Scientist: The target is a VapC toxin family PIN domain ribonuclease: MRFVLDSYAMISFLQREKGFETVKKAMEKSIQKGQKTLMTTVNWGEVYYIIKREEGARVADAMVEIMDTLPVELLPAGREITRQAAALKSEKKMSYADCFAAAAAIMHKAVLITGDKEFKEVEKEIEIEWI

The starting nanobody, numbered sequentially like the target, is: QVQLVESGGGLVQAGGSLRLSCAASGLTLFINAMGWFRQAPGKEREFVAAIYINGNAFYADSVKGRFTISRDNSKNTQYLQMNSLKPEDTAVYYCAASEGIRYFRVSNYDYWGQGTQVTVSS

A model of the two together, with the target as the first chain:
Amino acid sequence: MRFVLDSYAMISFLQREKGFETVKKAMEKSIQKGQKTLMTTVNWGEVYYIIKREEGARVADAMVEIMDTLPVELLPAGREITRQAAALKSEKKMSYADCFAAAAAIMHKAVLITGDKEFKEVEKEIEIEWI
Amino acid sequence: QVQLVESGGGLVQAGGSLRLSCAASGLTLFINAMGWFRQAPGKEREFVAAIYINGNAFYADSVKGRFTISRDNSKNTQYLQMNSLKPEDTAVYYCAASEGIRYFRVSNYDYWGQGTQVTVSS
């Protein structure tokens, strides 16, 4: 079983918020299986701008290198994942960025880790580990 | 199990220098930052310096230009070089480690050492 992290989950880990331990354990489980957790570049971008806004550029630059050391595989926003995200956006009351995380979970048959309640819109389509 | 052990504290005259060391063991790959805090008698524990795994360092305003934080990855040890010491630098200095990205609050750090006393005489 693979995991997808959205920006909520990654920020919870980086800022030691509620759900920190759950995200950490998901990455540990992935390592034990010789795998990486998944995250789209769209959601990575959300983490970057939120951290830069809240903590400043020097912390955000450190975050880039920190995330490169984590067992997280970045999924590019290619046409296939974009089409899936766009289809979700057309039918669900979710931000476009959230639709990319959901699309990744569908395409990779992965469990999405999030605390963002917008993902209730897709509970029938994907398995969610709520934090 | 993460363990942090400080050393290098002691008594020094104002204007002098000390180098604190923090030897770490059991570090996880999730440790993002290491830091130093200090606590003077009757005061709250306060931020001194932090260094991320990428080498970016951050300092409290009261120590900028006088203190330098660094790390030696081969020895799992971080250092706090303290120059131009003042009596107001007198405190117990604590090494800390964080699995998060924030660095300036006690609550941001997951692991702590036992502390080492630094006394700066006038």

Colleague: All structures and changes in binding here are predictions, not measurements.

Scientist: What do I53L and N56S do together in the binder's CDR2?

Colleague: They are expected to make little difference, so the starting design stays. Ile53 rests against target Ile66 and Thr69, whereas leucine only grazes Thr69. Ser56 loses Asn56's hydrogen bond to the backbone of target Arg58. These losses don't explain the unchanged outcome.

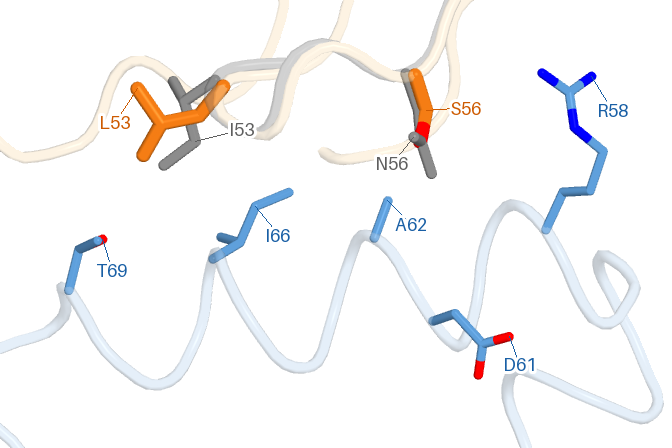
I53L and N56S near target Arg58, Ala62, Ile66 and Thr69, with old side chains gray, new ones orange and target residues blue. Dashes in these pictures mark polar contacts in a single prediction; a bond that most other predictions lack is treated as absent in the text.

Scientist: How about N56A, with F104Y and N108D in CDR3?

Colleague: This candidate is expected to be a stronger binder and becomes the best design so far. Ala56 gives up the Arg58 hydrogen bond, Tyr104 starts to brush target Glu55, and position 108 stays in faint contact with target Arg16. Aspartate may suit that positive neighbor, but no mutation can be credited alone.

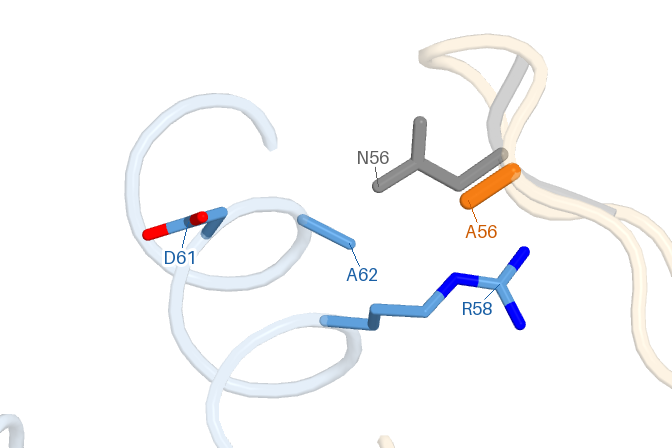
N56A beside target Arg58, Asp61 and Ala62.

Scientist: Carrying those forward, what does Y52V do in CDR2?

Colleague: It is expected to hurt greatly. Tyr52 lies across Val59, Ala62 and Ile66 on a target helix, and with valine there is no reliable model of the complex. Valine is probably too short to cover that hydrophobic patch.

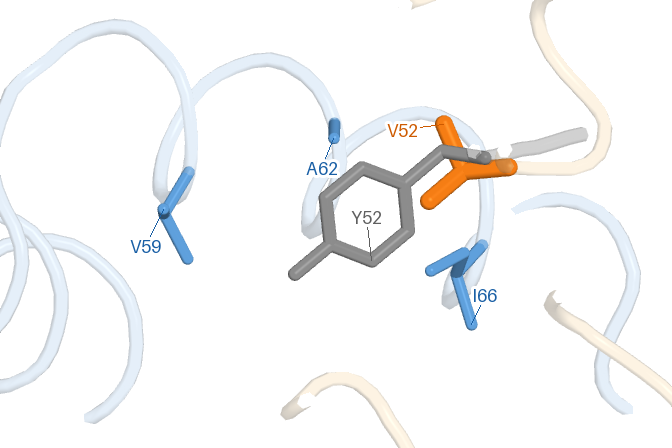
Y52V with target Val59, Ala62 and Ile66.

Scientist: And L29I in CDR1, paired with A57T in CDR2?

Colleague: The pair is expected to help, and both are kept. Leu29 only skims target Ile31, Thr69 and Pro71, while isoleucine settles against Pro71. Position 57 still hydrogen-bonds to target Arg58 through its own backbone. Elsewhere, binder Ile101 gains packing with target Ile51, and binder Arg102 with target Glu55. Either mutation could be responsible.

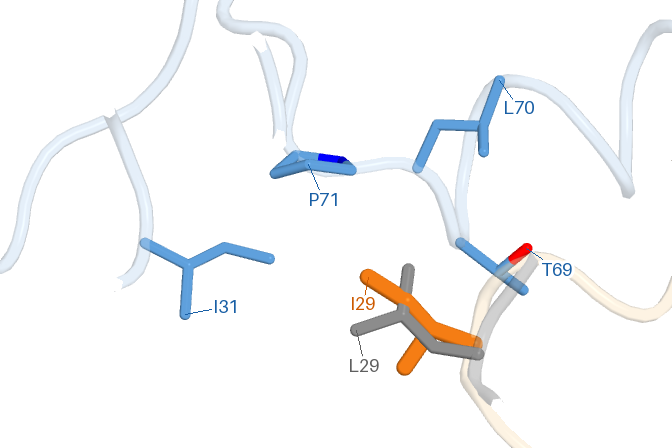
L29I among target Ile31, Thr69, Leu70 and Pro71.

Scientist: What happens with I29F?

Colleague: That is expected to be a much weaker binder than the best design so far. Isoleucine fits against target Pro71, but the phenylalanine candidate cannot be placed with confidence. The ring may be too bulky there.

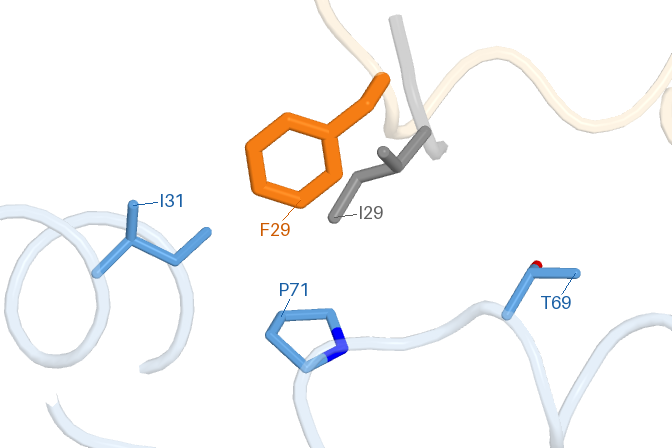
I29F near target Ile31, Thr69 and Pro71.

Scientist: What about combining I29L, F58L and E99W?

Colleague: They are expected to hurt badly, and no dependable pose emerges. Besides undoing Ile29, they shrink Phe58, which leans on target Arg58 and Val59, and remove Glu99, which contacts target Phe20 and forms a salt bridge with Lys24. Tryptophan cannot replace that charge pair, though its share of the blame is unknown.

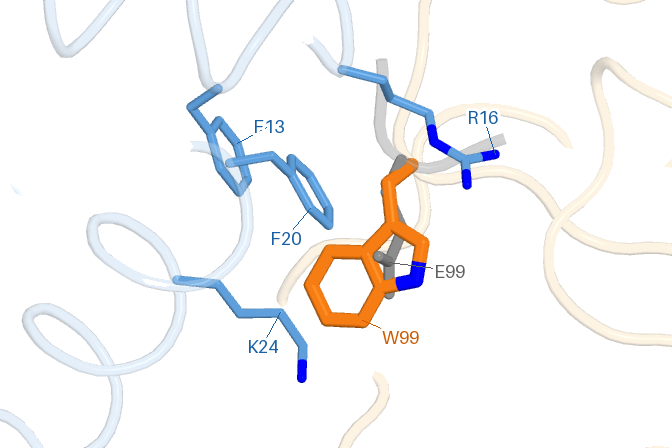
E99W with target Phe13, Arg16, Phe20 and Lys24.

Scientist: How does I29V fare?

Colleague: Binding is expected to stay about the same, so Ile29 remains. Valine trades contact with target Pro71 for Thr69, apparently an even exchange in this design.

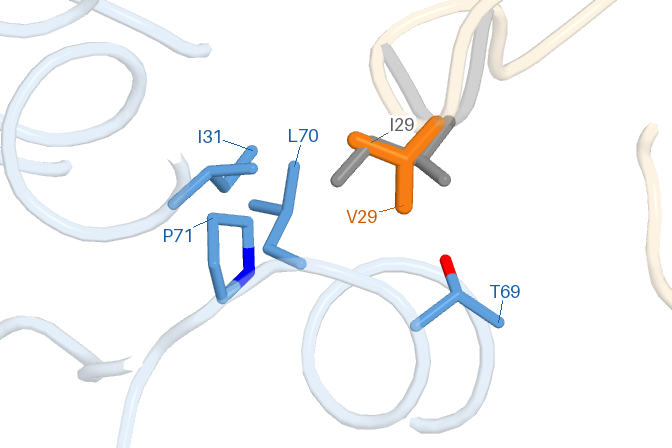
I29V beside target Ile31, Thr69, Leu70 and Pro71.

Scientist: And A33I, in CDR1?

Colleague: It is expected to help greatly, giving a new best design so far. Neither alanine nor isoleucine touches the target consistently, so direct contacts don't explain it. Binder Tyr52 does regain packing against target Val59, so the larger side chain might be supporting the binding loops from within.

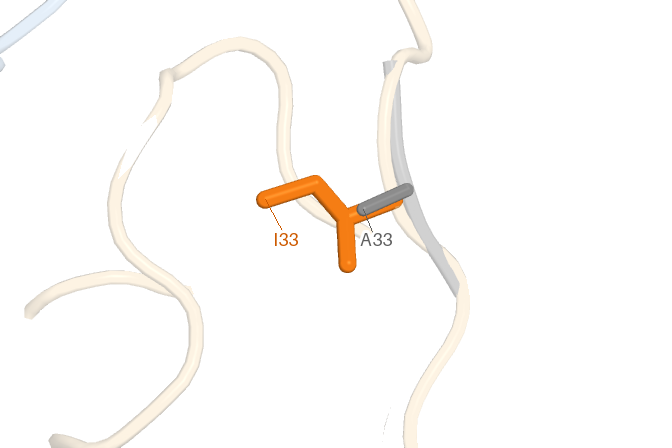
A33I, with no target residue close enough to be drawn.

Scientist: With Ile33 in place, what does F30V do?

Colleague: A far weaker binder is expected. Phe30, in CDR1, nestles among target Phe13, Lys24, Met27, Glu28 and Leu70. Valine contacts Ile66 and Thr69 instead, and binder Ile29 moves from target Pro71 to Met27. The ring seems to anchor the loop.

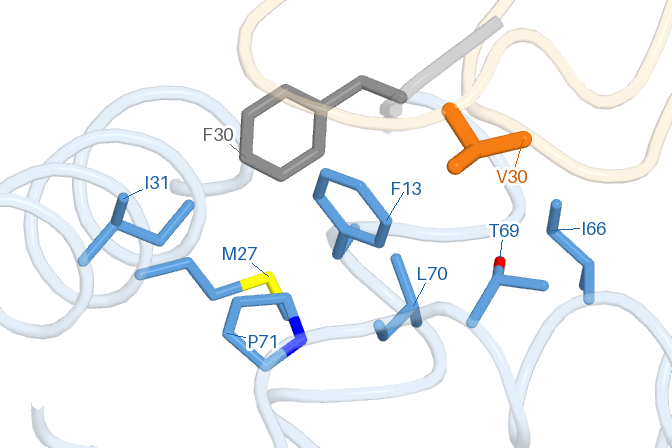
F30V amid target Phe13, Met27, Ile66, Thr69 and Leu70.

Scientist: Suppose the mutations are N32Y, Y52R and T57K.

Colleague: That combination is expected to hurt severely, leaving the binding position uncertain. Beforehand, Asn32 touches target Ile66, Tyr52 covers the hydrophobic helix face, and Thr57's backbone bonds to target Arg58. Putting charge on that face, or lysine near an arginine, is plausibly costly, but the effects can't be separated.

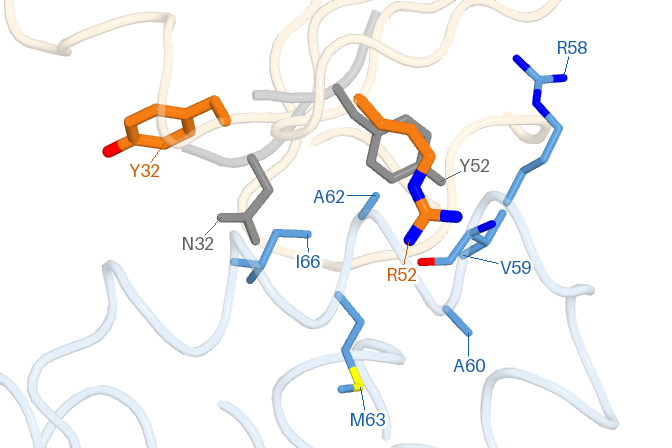
Y52R and N32Y laid onto the earlier design's pose, near target Val59, Ala62, Met63 and Ile66.

Scientist: What does I29V do now that Ile33 is present?

Colleague: Here it is expected to hurt a great deal. Valine leaves target Pro71 and only grazes Ile31. Binder Phe58 and Tyr103 lose their packing on target Val59, as does binder Tyr104 on target Glu55. The same mutation was neutral with Ala33, which suggests that Ile33 makes the loop less tolerant.

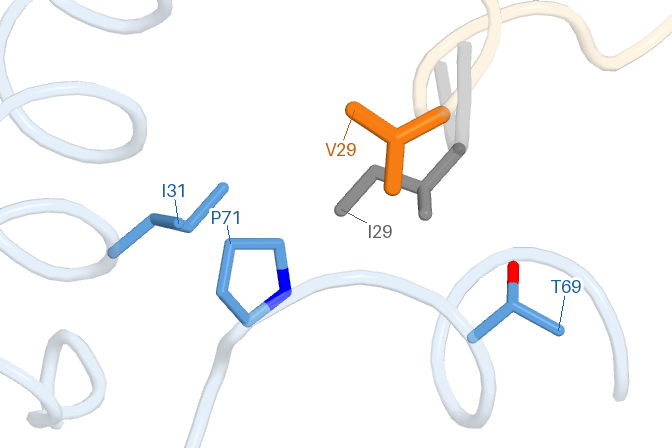
I29V near target Ile31, Thr69 and Pro71.

Scientist: What about I53P in CDR2?

Colleague: This candidate is expected to be a weaker binder. Isoleucine reaches target Glu65 and Ile66, while proline keeps only Ile66. Proline also restricts the backbone, which may strain the loop.

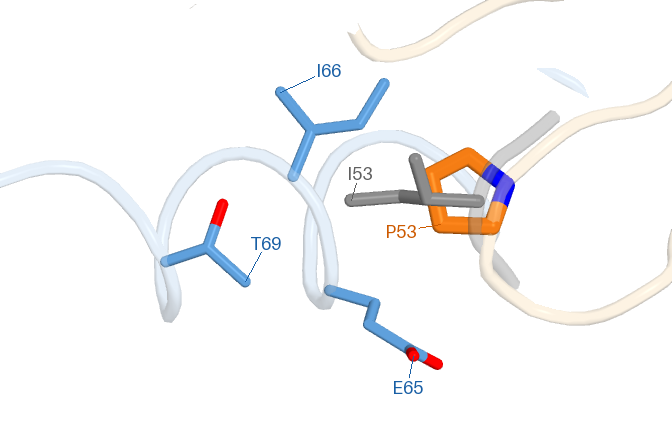
I53P beside target Glu65, Ile66 and Thr69.

Scientist: And N54I and T57V, with G100V in CDR3?

Colleague: Together they are expected to hurt substantially. Position 54 still meets target Ala62 and Glu65, and 57 keeps its backbone bond. Gly100 makes only glancing contacts, whereas valine presses on target Leu14, Gln15, Arg16 and Phe20. Meanwhile, binder Tyr52 and Ile53 lose helix contacts. Added bulk at 100 might lever CDR2 away, though the other mutations could contribute.

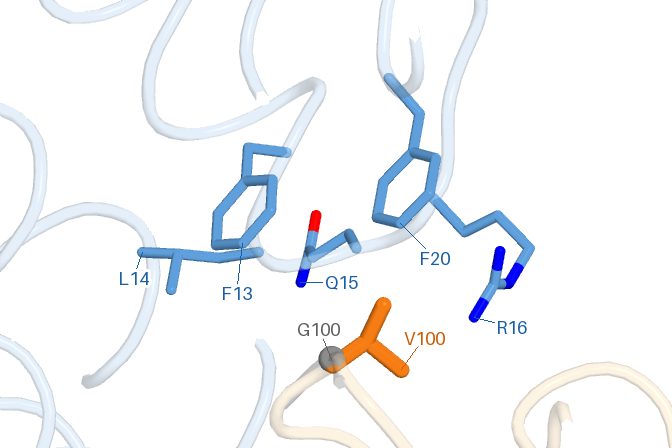
G100V with target Leu14, Gln15, Arg16 and Phe20.

Scientist: How do I29T, T57S and G100L fare?

Colleague: They are expected to give a much weaker binder, with no trustworthy pose. Position 29, which rested on target Pro71, turns polar, while 57, which bonded through its backbone, loses a methyl group. Leucine may not fit where glycine skimmed target Leu14, Arg16 and Ile66, but this is again a joint result.

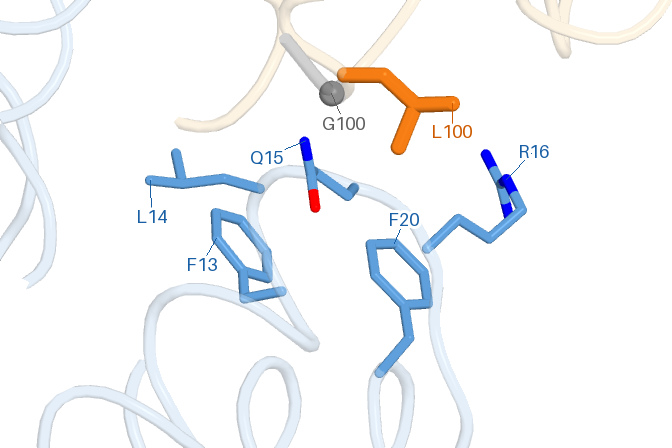
G100L near target Leu14, Gln15, Arg16 and Phe20.

Scientist: What do I101Q and D110N do in CDR3?

Colleague: They are expected to hurt sharply, and the complex can't be modelled reliably. Ile101 sits among target Leu14, Gln15, Ile51, Val59 and Met63, with a backbone-to-backbone hydrogen bond to Leu14. Asp110 forms a salt bridge with target Arg16. A polar group in a largely oily site and a lost charge could both matter.

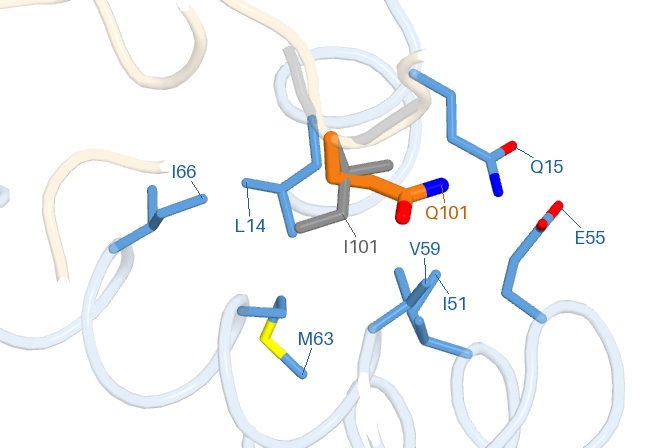
I101Q among target Leu14, Gln15, Ile51, Val59 and Met63.

Scientist: Back in CDR1, what about F30L with N32Q?

Colleague: That is expected to be a far weaker binder. Leucine touches target Met27 and Pro71, abandoning most of the ring's partners. Gln32 keeps target Ile66 and adds a hydrogen bond to Thr69, but packing also thins at binder Tyr52, Ile53 and Ile101. New polar contacts apparently don't compensate.

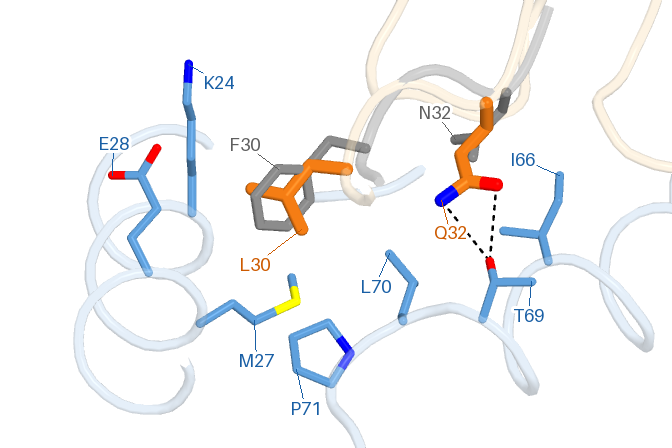
F30L and N32Q with target Met27, Ile66, Thr69 and Pro71.

Scientist: And R102L, Y104L and D110Y?

Colleague: These are expected to hurt heavily, with no convincing bound arrangement. Arg102 hydrogen-bonds to the backbone of target Gln15, Tyr104 hydrogen-bonds to target Glu55, and Asp110 pairs with target Arg16. Leucine side chains cannot make those bonds and tyrosine lacks the charge, so they probably suit this polar area poorly.

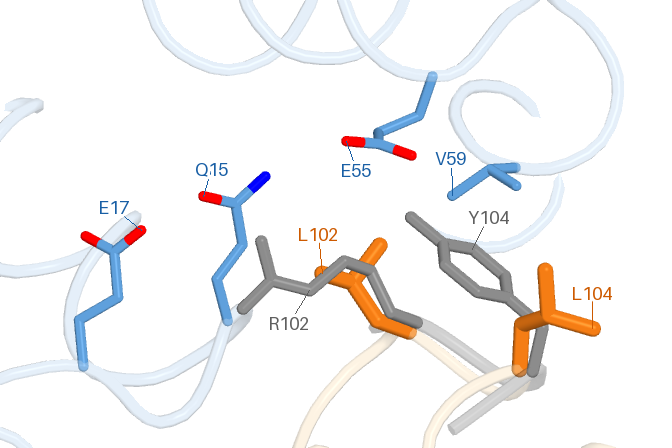
R102L and Y104L near target Gln15, Glu17, Glu55 and Val59.

Scientist: What happens with G100S, R102K and Y104S?

Colleague: The candidate is expected to be a much weaker binder. Ser100 touches the target only lightly, as glycine does. Lys102 gains a salt bridge with target Glu55 but loses the bond to Gln15, and Ser104 loses tyrosine's hold on Glu55. Those losses may outweigh the new charge pair.

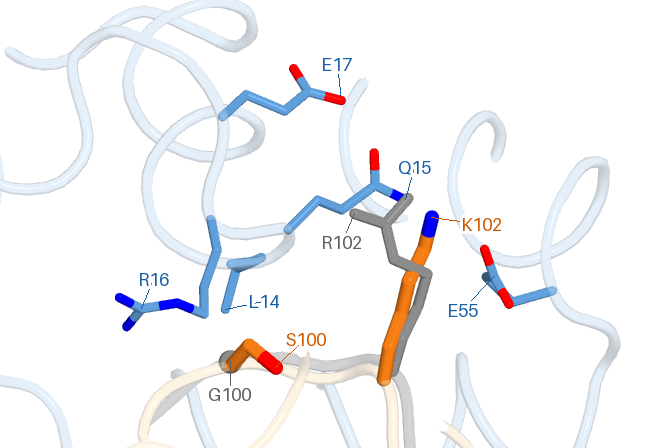
R102K and G100S beside target Leu14, Gln15, Arg16 and Glu55.

Scientist: Which design is best overall?

Colleague: The one carrying L29I, A33I, N56A, A57T, F104Y and N108D. It is expected to be a far stronger binder than the start, and its interface is confidently modelled: QVQLVESGGGLVQAGGSLRLSCAASGLTIFINIMGWFRQAPGKEREFVAAIYINGATFYADSVKGRFTISRDNSKNTQYLQMNSLKPEDTAVYYCAASEGIRYYRVSDYDYWGQGTQVTVSS

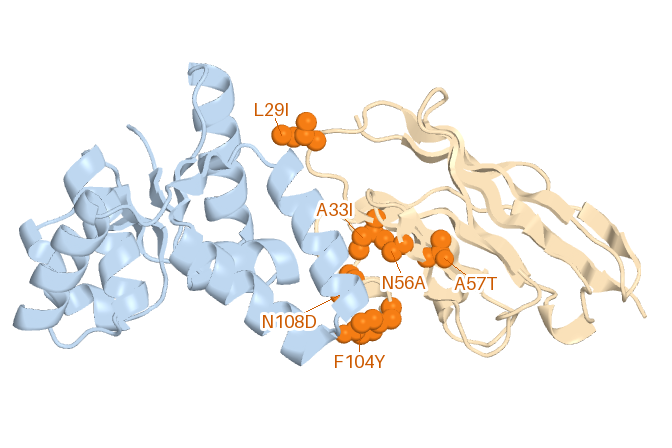
The final complex, with the target pale blue, the binder pale orange and side chains that differ from the start as orange spheres.

Scientist: So what does this target want from a binder?

Colleague: The predictions favor well-fitted hydrophobic side chains: Phe30 by target Phe13, Met27 and Leu70, Tyr52 across target Val59, Ala62 and Ile66, and isoleucine at binder positions 29 and 53. Ile33 is strongly favored despite lacking steady target contact.

In CDR3, where the evidence comes from combined mutations, they favor hydrophobic Ile101, acidic Glu99 and Asp110 facing the target's Lys24 and Arg16 patch, and hydrogen-bond donors Arg102 and Tyr104 for target Gln15 and Glu55.

They argue against shrinking the aromatics at binder positions 30 and 52, phenylalanine at 29, valine there alongside Ile33, proline at 53, and probably anything larger than glycine at 100.